Biochemist: The site on our target, the flavodoxin-like domain of the sulfite reductase [NADPH] flavoprotein alpha-component from Thiocapsa roseopersicina, mixes hydrophobic side chains with charges and exposed backbone. How does an antibody Fv cover the greasy parts while satisfying the polar ones?

The target sequence is: ITILFGSQTGNAKAVAEQLGARASEQGMDARVISMGDFNPRKLSKEQWVLIVVSTHGEGEPPENAYALHAFIQDQGAGRLEQLPFAVLGLGDSSYEHFCRTAVDFDRRLAELGAQRILPLQCCALDYRSDTERWSSDAL

The starting Fv is: VH: QVQLVQSGAEVKKPGASVKVSCKAFGYTFTHDNMHWVRQAPGQGLEWVGWIPTLVGITNYAQKFQGRVTMTRDTSISTAYMELSRLRSDDTAVYYCARANNVIYGNDIWGQGTMVTVSS VL: DIQMTQSPSSVSASVGDRVTIACRASESVIDYLNWYQQRPGKAPQLLIYAASNLHSGVPSRFSGSGSGTDFTLTINSLQPEDFATYYCQQRLQLPFTFGGGTKLEIK

Predicted structure:
């Protein structure tokens, strides 16, 4: 399992790290990687991908997600046939597009052939119970 | 032809179990997830649950938790729904429906399986 | 659970009329909303996905609009074959709840 996080303020990173620790406790081979440290071209080589990403401001991806977000939006992005994935979005629900980055990942990964194994989960400021349920279902 | 073919109608007594099968044709079974939806006579649609066919991680509506089990056999492209401890208000048509992964909608439905629960 | 409320529960209209059907979610579903048509005795058929996108083969007289909590299905120039029950369904959050349905009767 590869957990990719995009985080501006550290909330998405913290959730991703907790998920990775939980996966390792269950005996899974889990990798928690910042999107900024991940080579987008290797996405097609993954066996199982979990995306934990926040939305910054009025719908912008966090800085460390910019390259991966742009890569999957590009017409030249490769196919991801039958790659299992799930997306968890974090944001401040006072903004209209607070989950925009997560929606972009959820839809574009499916368009590239990846298989959604959970629905997109959008979490606001009070996110602890939402993320716990999603994390349990993702594992 | 993309299609879903379900097992035939069942008549059961209260307390029994029923297992409905849904065989997929014309598409790669593990590309799209399977949903189960029921409809009591004269009533609306009710989502029962789903199974991502690639990985088999299920989720069910709360009212069916503990009574429903959804499985699949990828070697024969078949999904199953088993409902236990049947009662008369479980009488319904049970549909399997493919969730097309790209459009995220149930674009192909089985013909439905009538399950009648009567004493 | 996200509750989906459809209105009206039934409507009678004449061929050629424009009909609108409303669907309201108890909390935002963004645009993760589908519409289905069910003719009597038949399985449902997908009409609209992601609030406004027509599924392949659906006539252009059907359209969907809305986002967040308030959604509308519109049928322009109603045809006799549009006699059916229409359901909305949210796809954002498990369980994927349906609306109660709107029965469309042709006068």
């Amino acid at each position: 399992i590869t957990i990719l996080f995009g985080s501006q303020t550290g909330n998405a990173k913290a959730v991703a790290e907790q998920l990775g620790a939980r996966a390792s406790e269950q005996g899974m081979d889990a990798r928690v990687i910042s999107m900024g440290d991940f080579n987008p071209r290797k996405l097609s080589k993954e066996q199982w991908v979990l995306i934990v990403v926040s939305t910054h401001g009025e719908g912008e991806p966090p800085e460390n997600a910019y390259a991966l977000h742009a890569f999957i939006q590009d017409q030249g992005a490769g196919r991801l046939e039958q790659l299992p994935f799930a997306v968890l979005g974090l944001g401040d629900s006072s903004y209209e597009h607070f989950c925009r980055t997560a929606v972009d990942f959820d839809r574009r990964l499916a368009e590239l052939g990846a298989q959604r194994i959970l629905p997109l989960q959008c979490c606001a400021l009070d996110y602890r119970s939402d993320t716990e349920r999603w994390s349990s279902d993702a594992l | 032809q993309v299609q879903l073919v379900q097992s035939g109608a069942e008549v059961k007594k209260p307390g029994a179990s029923v297992k409905v099968s849904c065989k997929a044709f014309g598409y790669t079974f593990t590309h799209d997830n399977m949903h189960w939806v029921r409809q009591a006579p004269g009533q609306g649609l009710e989502w029962v649950g789903w199974i991502p066919t690639l990985v088999g991680i299920t989720n069910y509506a709360q009212k069916f938790q503990g009574r429903v089990t959804m499985t699949r056999d990828t070697s024969i492209s078949t999904a199953y729904m088993e409902l236990s401890r049947l009662r008369s208000d479980d009488t319904a048509v049970y549909y399997c429906a493919r969730a097309n992964n790209v459009i995220y909608g149930n674009d192909i439905w089985g013909q439905g399986t009538m399950v009648t629960v009567s004493s | 659970d996200i509750q989906m409320t459809q209105s009206p529960s039934s409507v009678s209209a004449s061929v050629g009329d424009r009909v609108t059907i409303a669907c309201r979610a108890s909390e935002s579903v963004i645009d993760y909303l589908n519409w289905y048509q069910q003719r009597p005795g038949k399985a449902p058929q997908l009409l609209i996905y992601a609030a406004s996108n027509l599924h392949s083969g659906v006539p252009s007289r059907f359209s969907g609009s809305g986002s967040g909590t308030d959604f509308t299905l519109t049928i322009n120039s109603l045809q006799p074959e549009d006699f059916a029950t229409y359901y909305c369904q949210q796809r954002l959050q498990l369980p994927f709840t349906f609306g109660g349905g709107t029965k469309l009767e042709i006068k």

Structural biologist: Every structure and outcome here is a computed prediction, not a measurement. Binder residues carry HC or LC for heavy or light chain, and numbering runs sequentially along each chain.

At the start, HC Trp50, Pro52, Leu54, Val55 and Ile57 cover a hydrophobic surface that includes target Trp48, Pro84, Ile117 and Pro119. Other HC residues hydrogen-bond around target Gln115 and Arg116. LC Tyr32 lies against a helix, where LC Asp31 forms a salt bridge with target Arg107. This design is our first baseline.

Biochemist: The first candidate has asparagine in place of HC His31, serine in place of HC Tyr104 and methionine in place of LC Leu94. What happens?

Structural biologist: Predicted affinity falls, so the baseline stays. HC Asn31 and HC Ser104 trade packing for hydrogen bonds, with target Gln82 and Arg116 respectively, while LC Met94 keeps the contact with target Pro119. Elsewhere, packing on target Trp48 and Pro84 thins. The new bonds may not repay the loss of two rings, but no single substitution can be blamed.

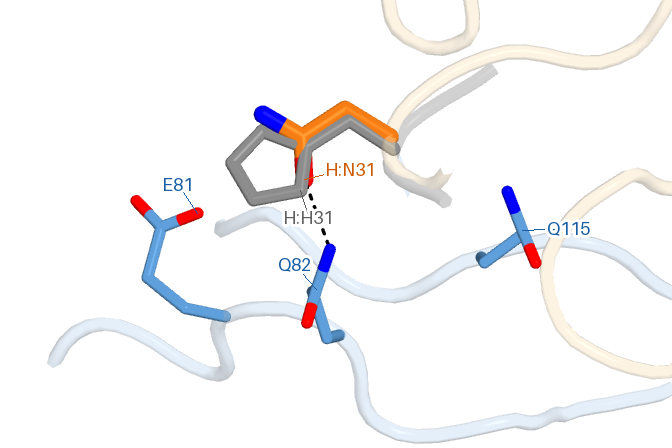
Asparagine (orange) in place of HC His31 (gray), with target Glu81, Gln82 and Gln115 in blue. Dashes in these pictures mark polar contacts in a single prediction; the discussion ignores those that don't recur across predictions.

Biochemist: What about phenylalanine in place of HC Tyr104, in CDR-H3?

Structural biologist: Predicted affinity holds about level, and tyrosine stays. Both rings rest on target Arg116, and phenylalanine also reaches Pro119. The hydroxyl seems to contribute little.

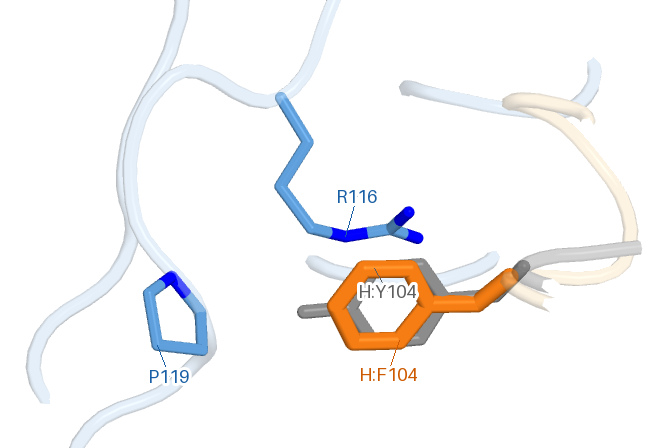
Phenylalanine in place of HC Tyr104, with target Arg116 and Pro119.

Biochemist: And glutamine in place of HC Asp32, methionine in place of HC Pro52 and isoleucine in place of HC Val102?

Structural biologist: That set is expected to hurt badly and is dropped. In the baseline, HC Asp32 grazes target Gln115, HC Pro52 sits against target Ile117, and HC Val102 meets target Glu111. The candidate cannot be placed reliably, so its contacts are unknown. All three side chains grow, which makes crowding a possible cause.

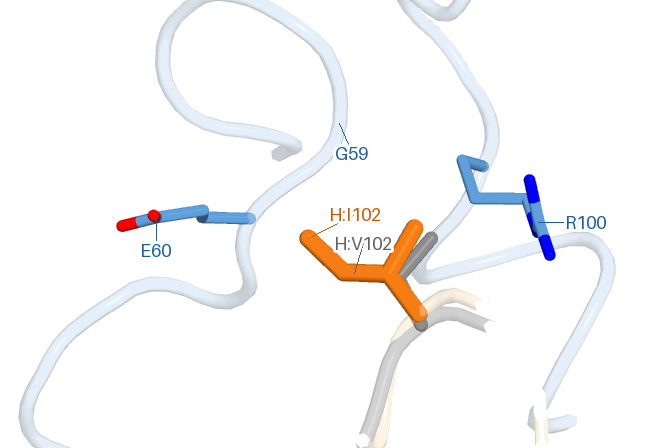
Isoleucine in place of HC Val102, with the old binder laid onto the new pose near target Gly59, Glu60 and Arg100.

Biochemist: Suppose we have leucine in place of HC Asn33, tyrosine in place of HC Asn59 and tryptophan in place of LC Tyr32.

Structural biologist: Predicted affinity falls steeply, and the baseline stands. HC Asn33 normally hydrogen-bonds to target Gln115 and the Arg116 backbone, while HC Asn59 only brushes target Asp137. LC Tyr32 lies on target Val103, Arg107 and Leu120 and hydrogen-bonds to Asp106. Leucine has no amide and tryptophan no hydroxyl, so lost bonds are plausible, but there is no trustworthy pose to check.

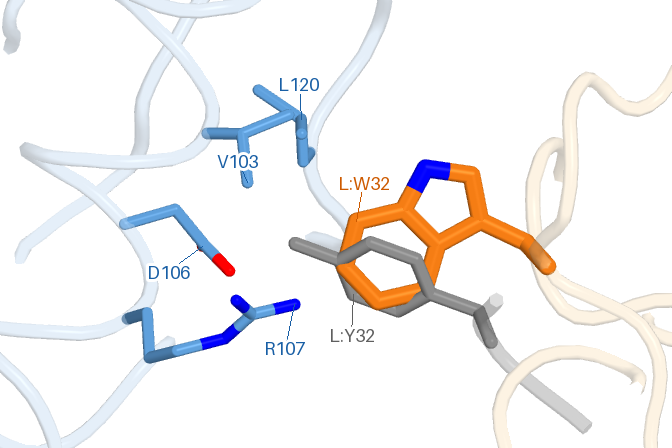
Tryptophan in place of LC Tyr32, with target Val103, Asp106, Arg107 and Leu120.

Biochemist: How does phenylalanine in place of HC Val55, in CDR-H2, fare?

Structural biologist: It is expected to make little difference, so valine remains. Valine touches target Trp48, Pro84 and Ile117, whereas the ring keeps only the last two, and neighbouring HC residues lose packing too. Extra bulk apparently buys nothing here.

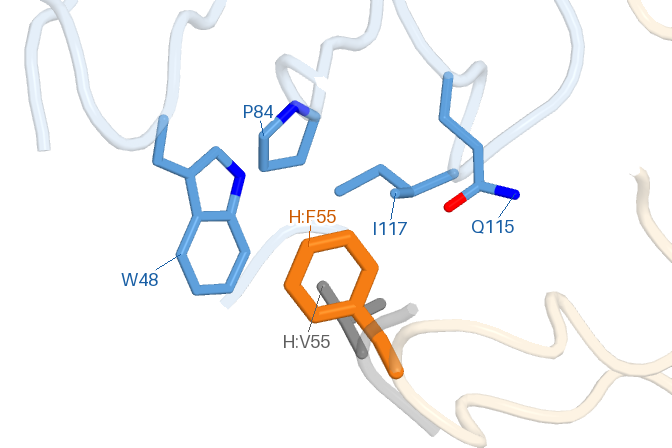
Phenylalanine in place of HC Val55, with target Trp48, Pro84 and Ile117.

Biochemist: What comes of threonine in place of HC Asn101, in CDR-H3?

Structural biologist: Predicted affinity is essentially unchanged, and asparagine stays. Its hydrogen bonds to the backbone of target Ala114 and Arg116 give way to packing against target Ala110, which perhaps offsets the loss.

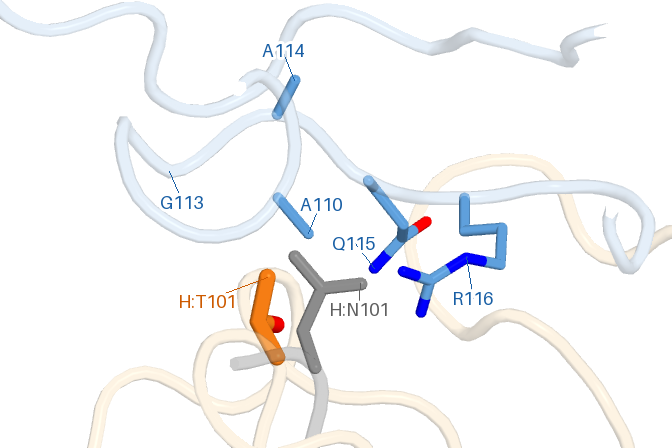
Threonine in place of HC Asn101, with target Ala110, Ala114 and Arg116.

Biochemist: Back in CDR-H2, what does lysine in place of HC Ile57 do?

Structural biologist: Predicted affinity rises, and this candidate becomes the baseline. Isoleucine leans on target Trp48, while lysine lies against target Asp137. A long, positive side chain probably suits this acidic edge of the hydrophobic surface, although the model shows packing and no salt bridge.

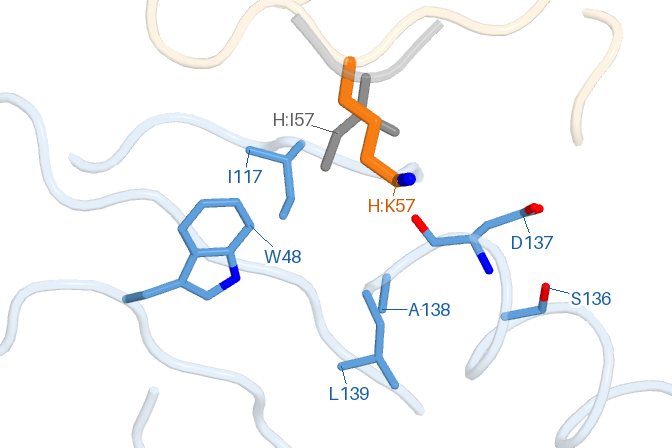
Lysine in place of HC Ile57, with target Trp48, Ile117 and Asp137.

Biochemist: And aspartate in place of LC Tyr32, in CDR-L1?

Structural biologist: It is expected to hurt severely, so tyrosine stays. The predicted pose becomes unreliable. Aspartate presumably cannot replace the ring's cover of target Val103, Arg107 and Leu120, and its charge may repel target Asp106, the tyrosine's hydrogen-bond partner.

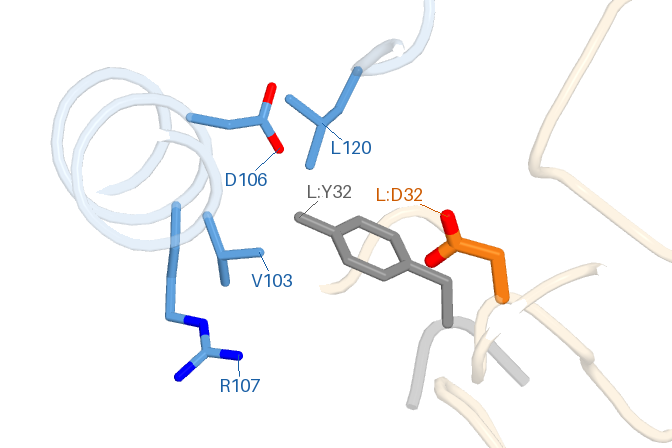
Aspartate in place of LC Tyr32, with target Val103, Asp106, Arg107 and Leu120.

Biochemist: How about alanine in place of HC Pro52, in CDR-H2?

Structural biologist: That is expected to help, and it joins the baseline. Alanine keeps proline's contact with target Ile117, and HC Lys57 now reaches that residue too. A smaller, less constrained residue may let the loop settle closer.

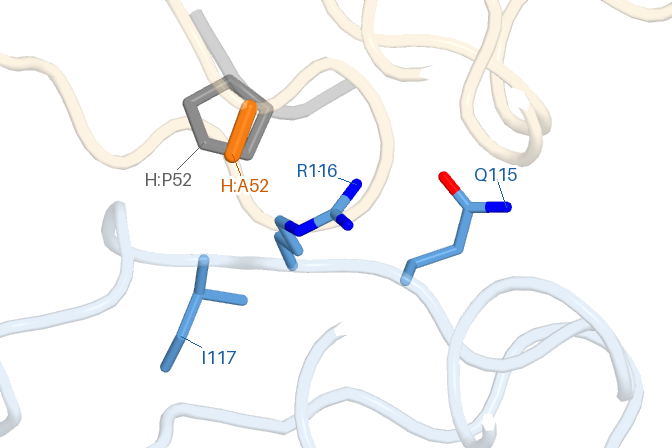
Alanine in place of HC Pro52, with target Gln115, Arg116 and Ile117.

Biochemist: What follows from tryptophan in place of HC Tyr104?

Structural biologist: Predicted affinity hardly moves, leaving the baseline as it is. Tryptophan rests on target Arg116 as tyrosine and phenylalanine do, which suggests that any of these rings will serve.

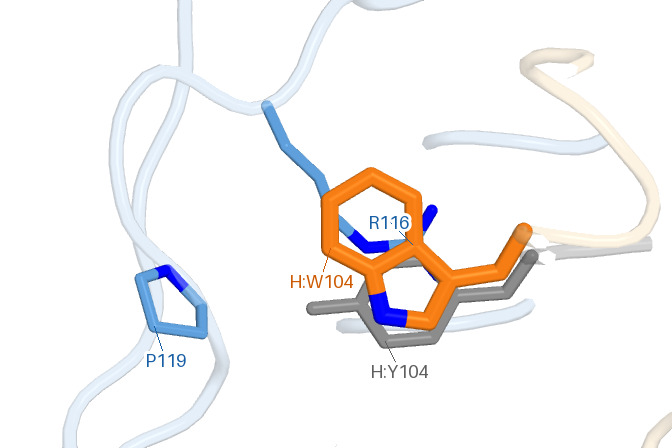
Tryptophan in place of HC Tyr104, with target Arg116 and Pro119.

Biochemist: Consider leucine in place of HC Trp50, leucine in place of HC Lys57 and methionine in place of LC Tyr32.

Structural biologist: Predicted affinity falls, and the candidate is set aside. The pose shifts, and HC Leu50 keeps target Pro119 but loses Leu118. HC Lys57 by now touches target Trp48 and Ile117 and hydrogen-bonds to the Asp137 backbone, whereas leucine merely rests against Asp137. Of tyrosine's partners, LC Met32 retains only target Val103. Each substitution sheds contacts, so any could contribute.

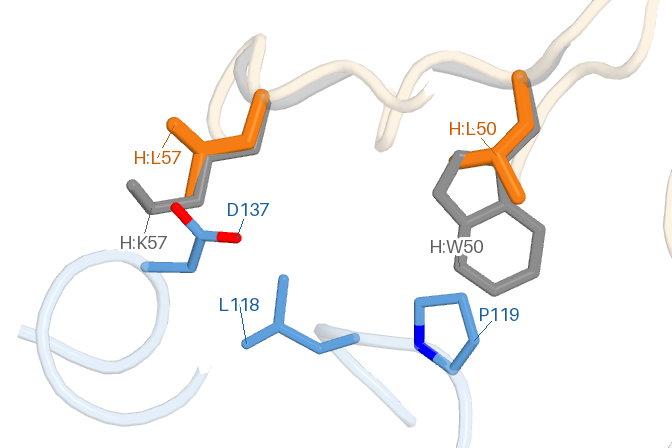
Leucines in place of HC Lys57 and HC Trp50, with the old binder laid onto the new pose near target Leu118, Pro119 and Asp137.

Biochemist: What about tryptophan in place of HC Lys57, valine in place of HC Asn101 and tryptophan in place of LC Leu92?

Structural biologist: Together they are expected to hurt greatly, and none is kept. The set removes the lysine beside target Asp137 and the amide that bonds to the backbone of target Ala110 and Ala114, and adds bulk where LC Leu92 meets target Leu120. Without a dependable pose, lost polar contacts and crowding are only guesses.

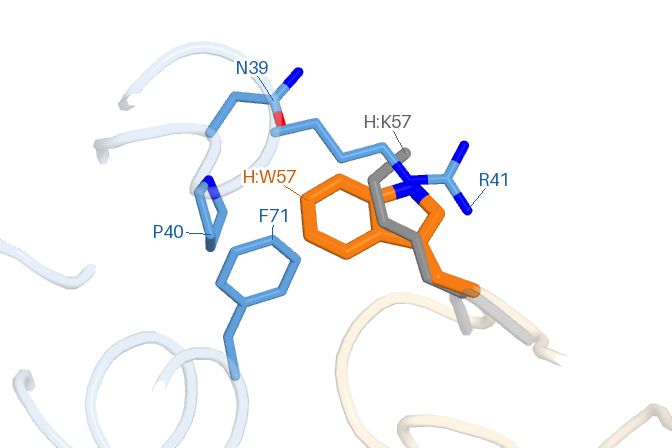
Tryptophan in place of HC Lys57, with the old binder laid onto the new pose near target Asn39, Pro40, Arg41 and Phe71.

Biochemist: And arginine in place of HC His31, in CDR-H1?

Structural biologist: No real change in affinity is predicted, so histidine remains. Histidine lies against target Gln82. Arginine forms a salt bridge with target Glu81 but also approaches target Arg79, so attraction and repulsion may cancel.

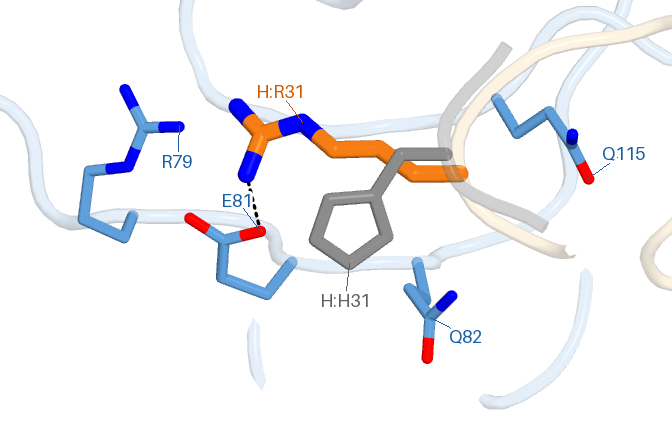
Arginine in place of HC His31, with target Arg79, Glu81, Gln82 and Gln115.

Biochemist: What happens with serine in place of HC Asn33, glutamate in place of HC Asn101 and alanine in place of HC Val102?

Structural biologist: Predicted affinity rises, and all three enter the baseline. HC Glu101 gives up asparagine's bonds to target Ala110 and Ala114, but lies along target Gln115 and engages Arg116 through a salt bridge and backbone hydrogen bonds. HC Ser33 loses the bond to the target Arg116 backbone, and HC Ala102 only skims target Glu111, while HC Thr53 gains hydrogen bonds to target Gln115. The salt bridge is a plausible contributor, with the smaller residues perhaps making room, but the three effects cannot be separated.

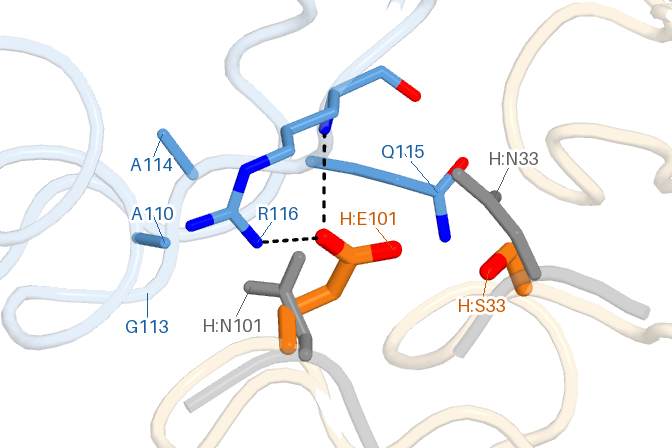
Glutamate in place of HC Asn101 and serine in place of HC Asn33, with target Ala110, Ala114, Gln115 and Arg116.

Biochemist: Which design comes out best overall?

Structural biologist: This last baseline, with HC Ser33, Ala52, Lys57, Glu101 and Ala102 and an unchanged LC. Its predicted affinity is far above the starting design's, and its interface is modelled with confidence.

Its sequence is: VH: QVQLVQSGAEVKKPGASVKVSCKAFGYTFTHDSMHWVRQAPGQGLEWVGWIATLVGKTNYAQKFQGRVTMTRDTSISTAYMELSRLRSDDTAVYYCARANEAIYGNDIWGQGTMVTVSS VL: DIQMTQSPSSVSASVGDRVTIACRASESVIDYLNWYQQRPGKAPQLLIYAASNLHSGVPSRFSGSGSGTDFTLTINSLQPEDFATYYCQQRLQLPFTFGGGTKLEIK

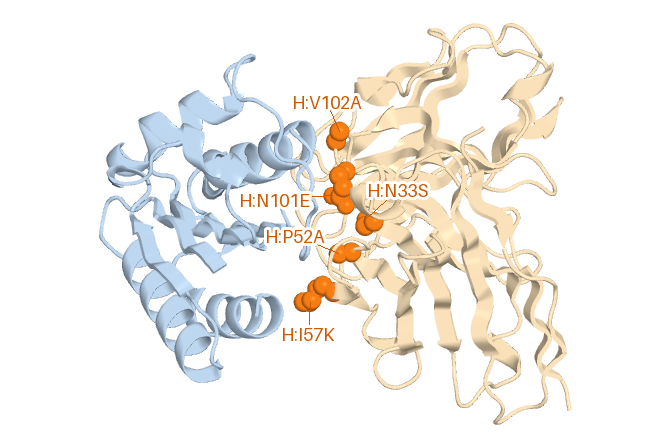
The final complex, with the target pale blue, the binder pale orange and the side chains that differ from the start as orange spheres.

Biochemist: So what does this target want from a binder?

Structural biologist: The predictions favor hydrophobic cover of target Trp48, Pro84 and Ile117 through Pro119, supplied by HC Trp50, Leu54 and Val55 with LC Leu94 and Phe96. They prefer a small residue at HC 52, lysine at HC 57 beside target Asp137, and tyrosine at LC 32 against the helix, next to the LC Asp31 salt bridge. Around target Arg116 they favor glutamate at HC 101 together with small residues at HC 33 and 102, and accept any of the tested aromatics at HC 104.

They argue against aspartate at LC 32, stripping several interface rings at once, and combining several bulky replacements. A larger side chain alone at HC 31, 55 or 104 brings no predicted gain.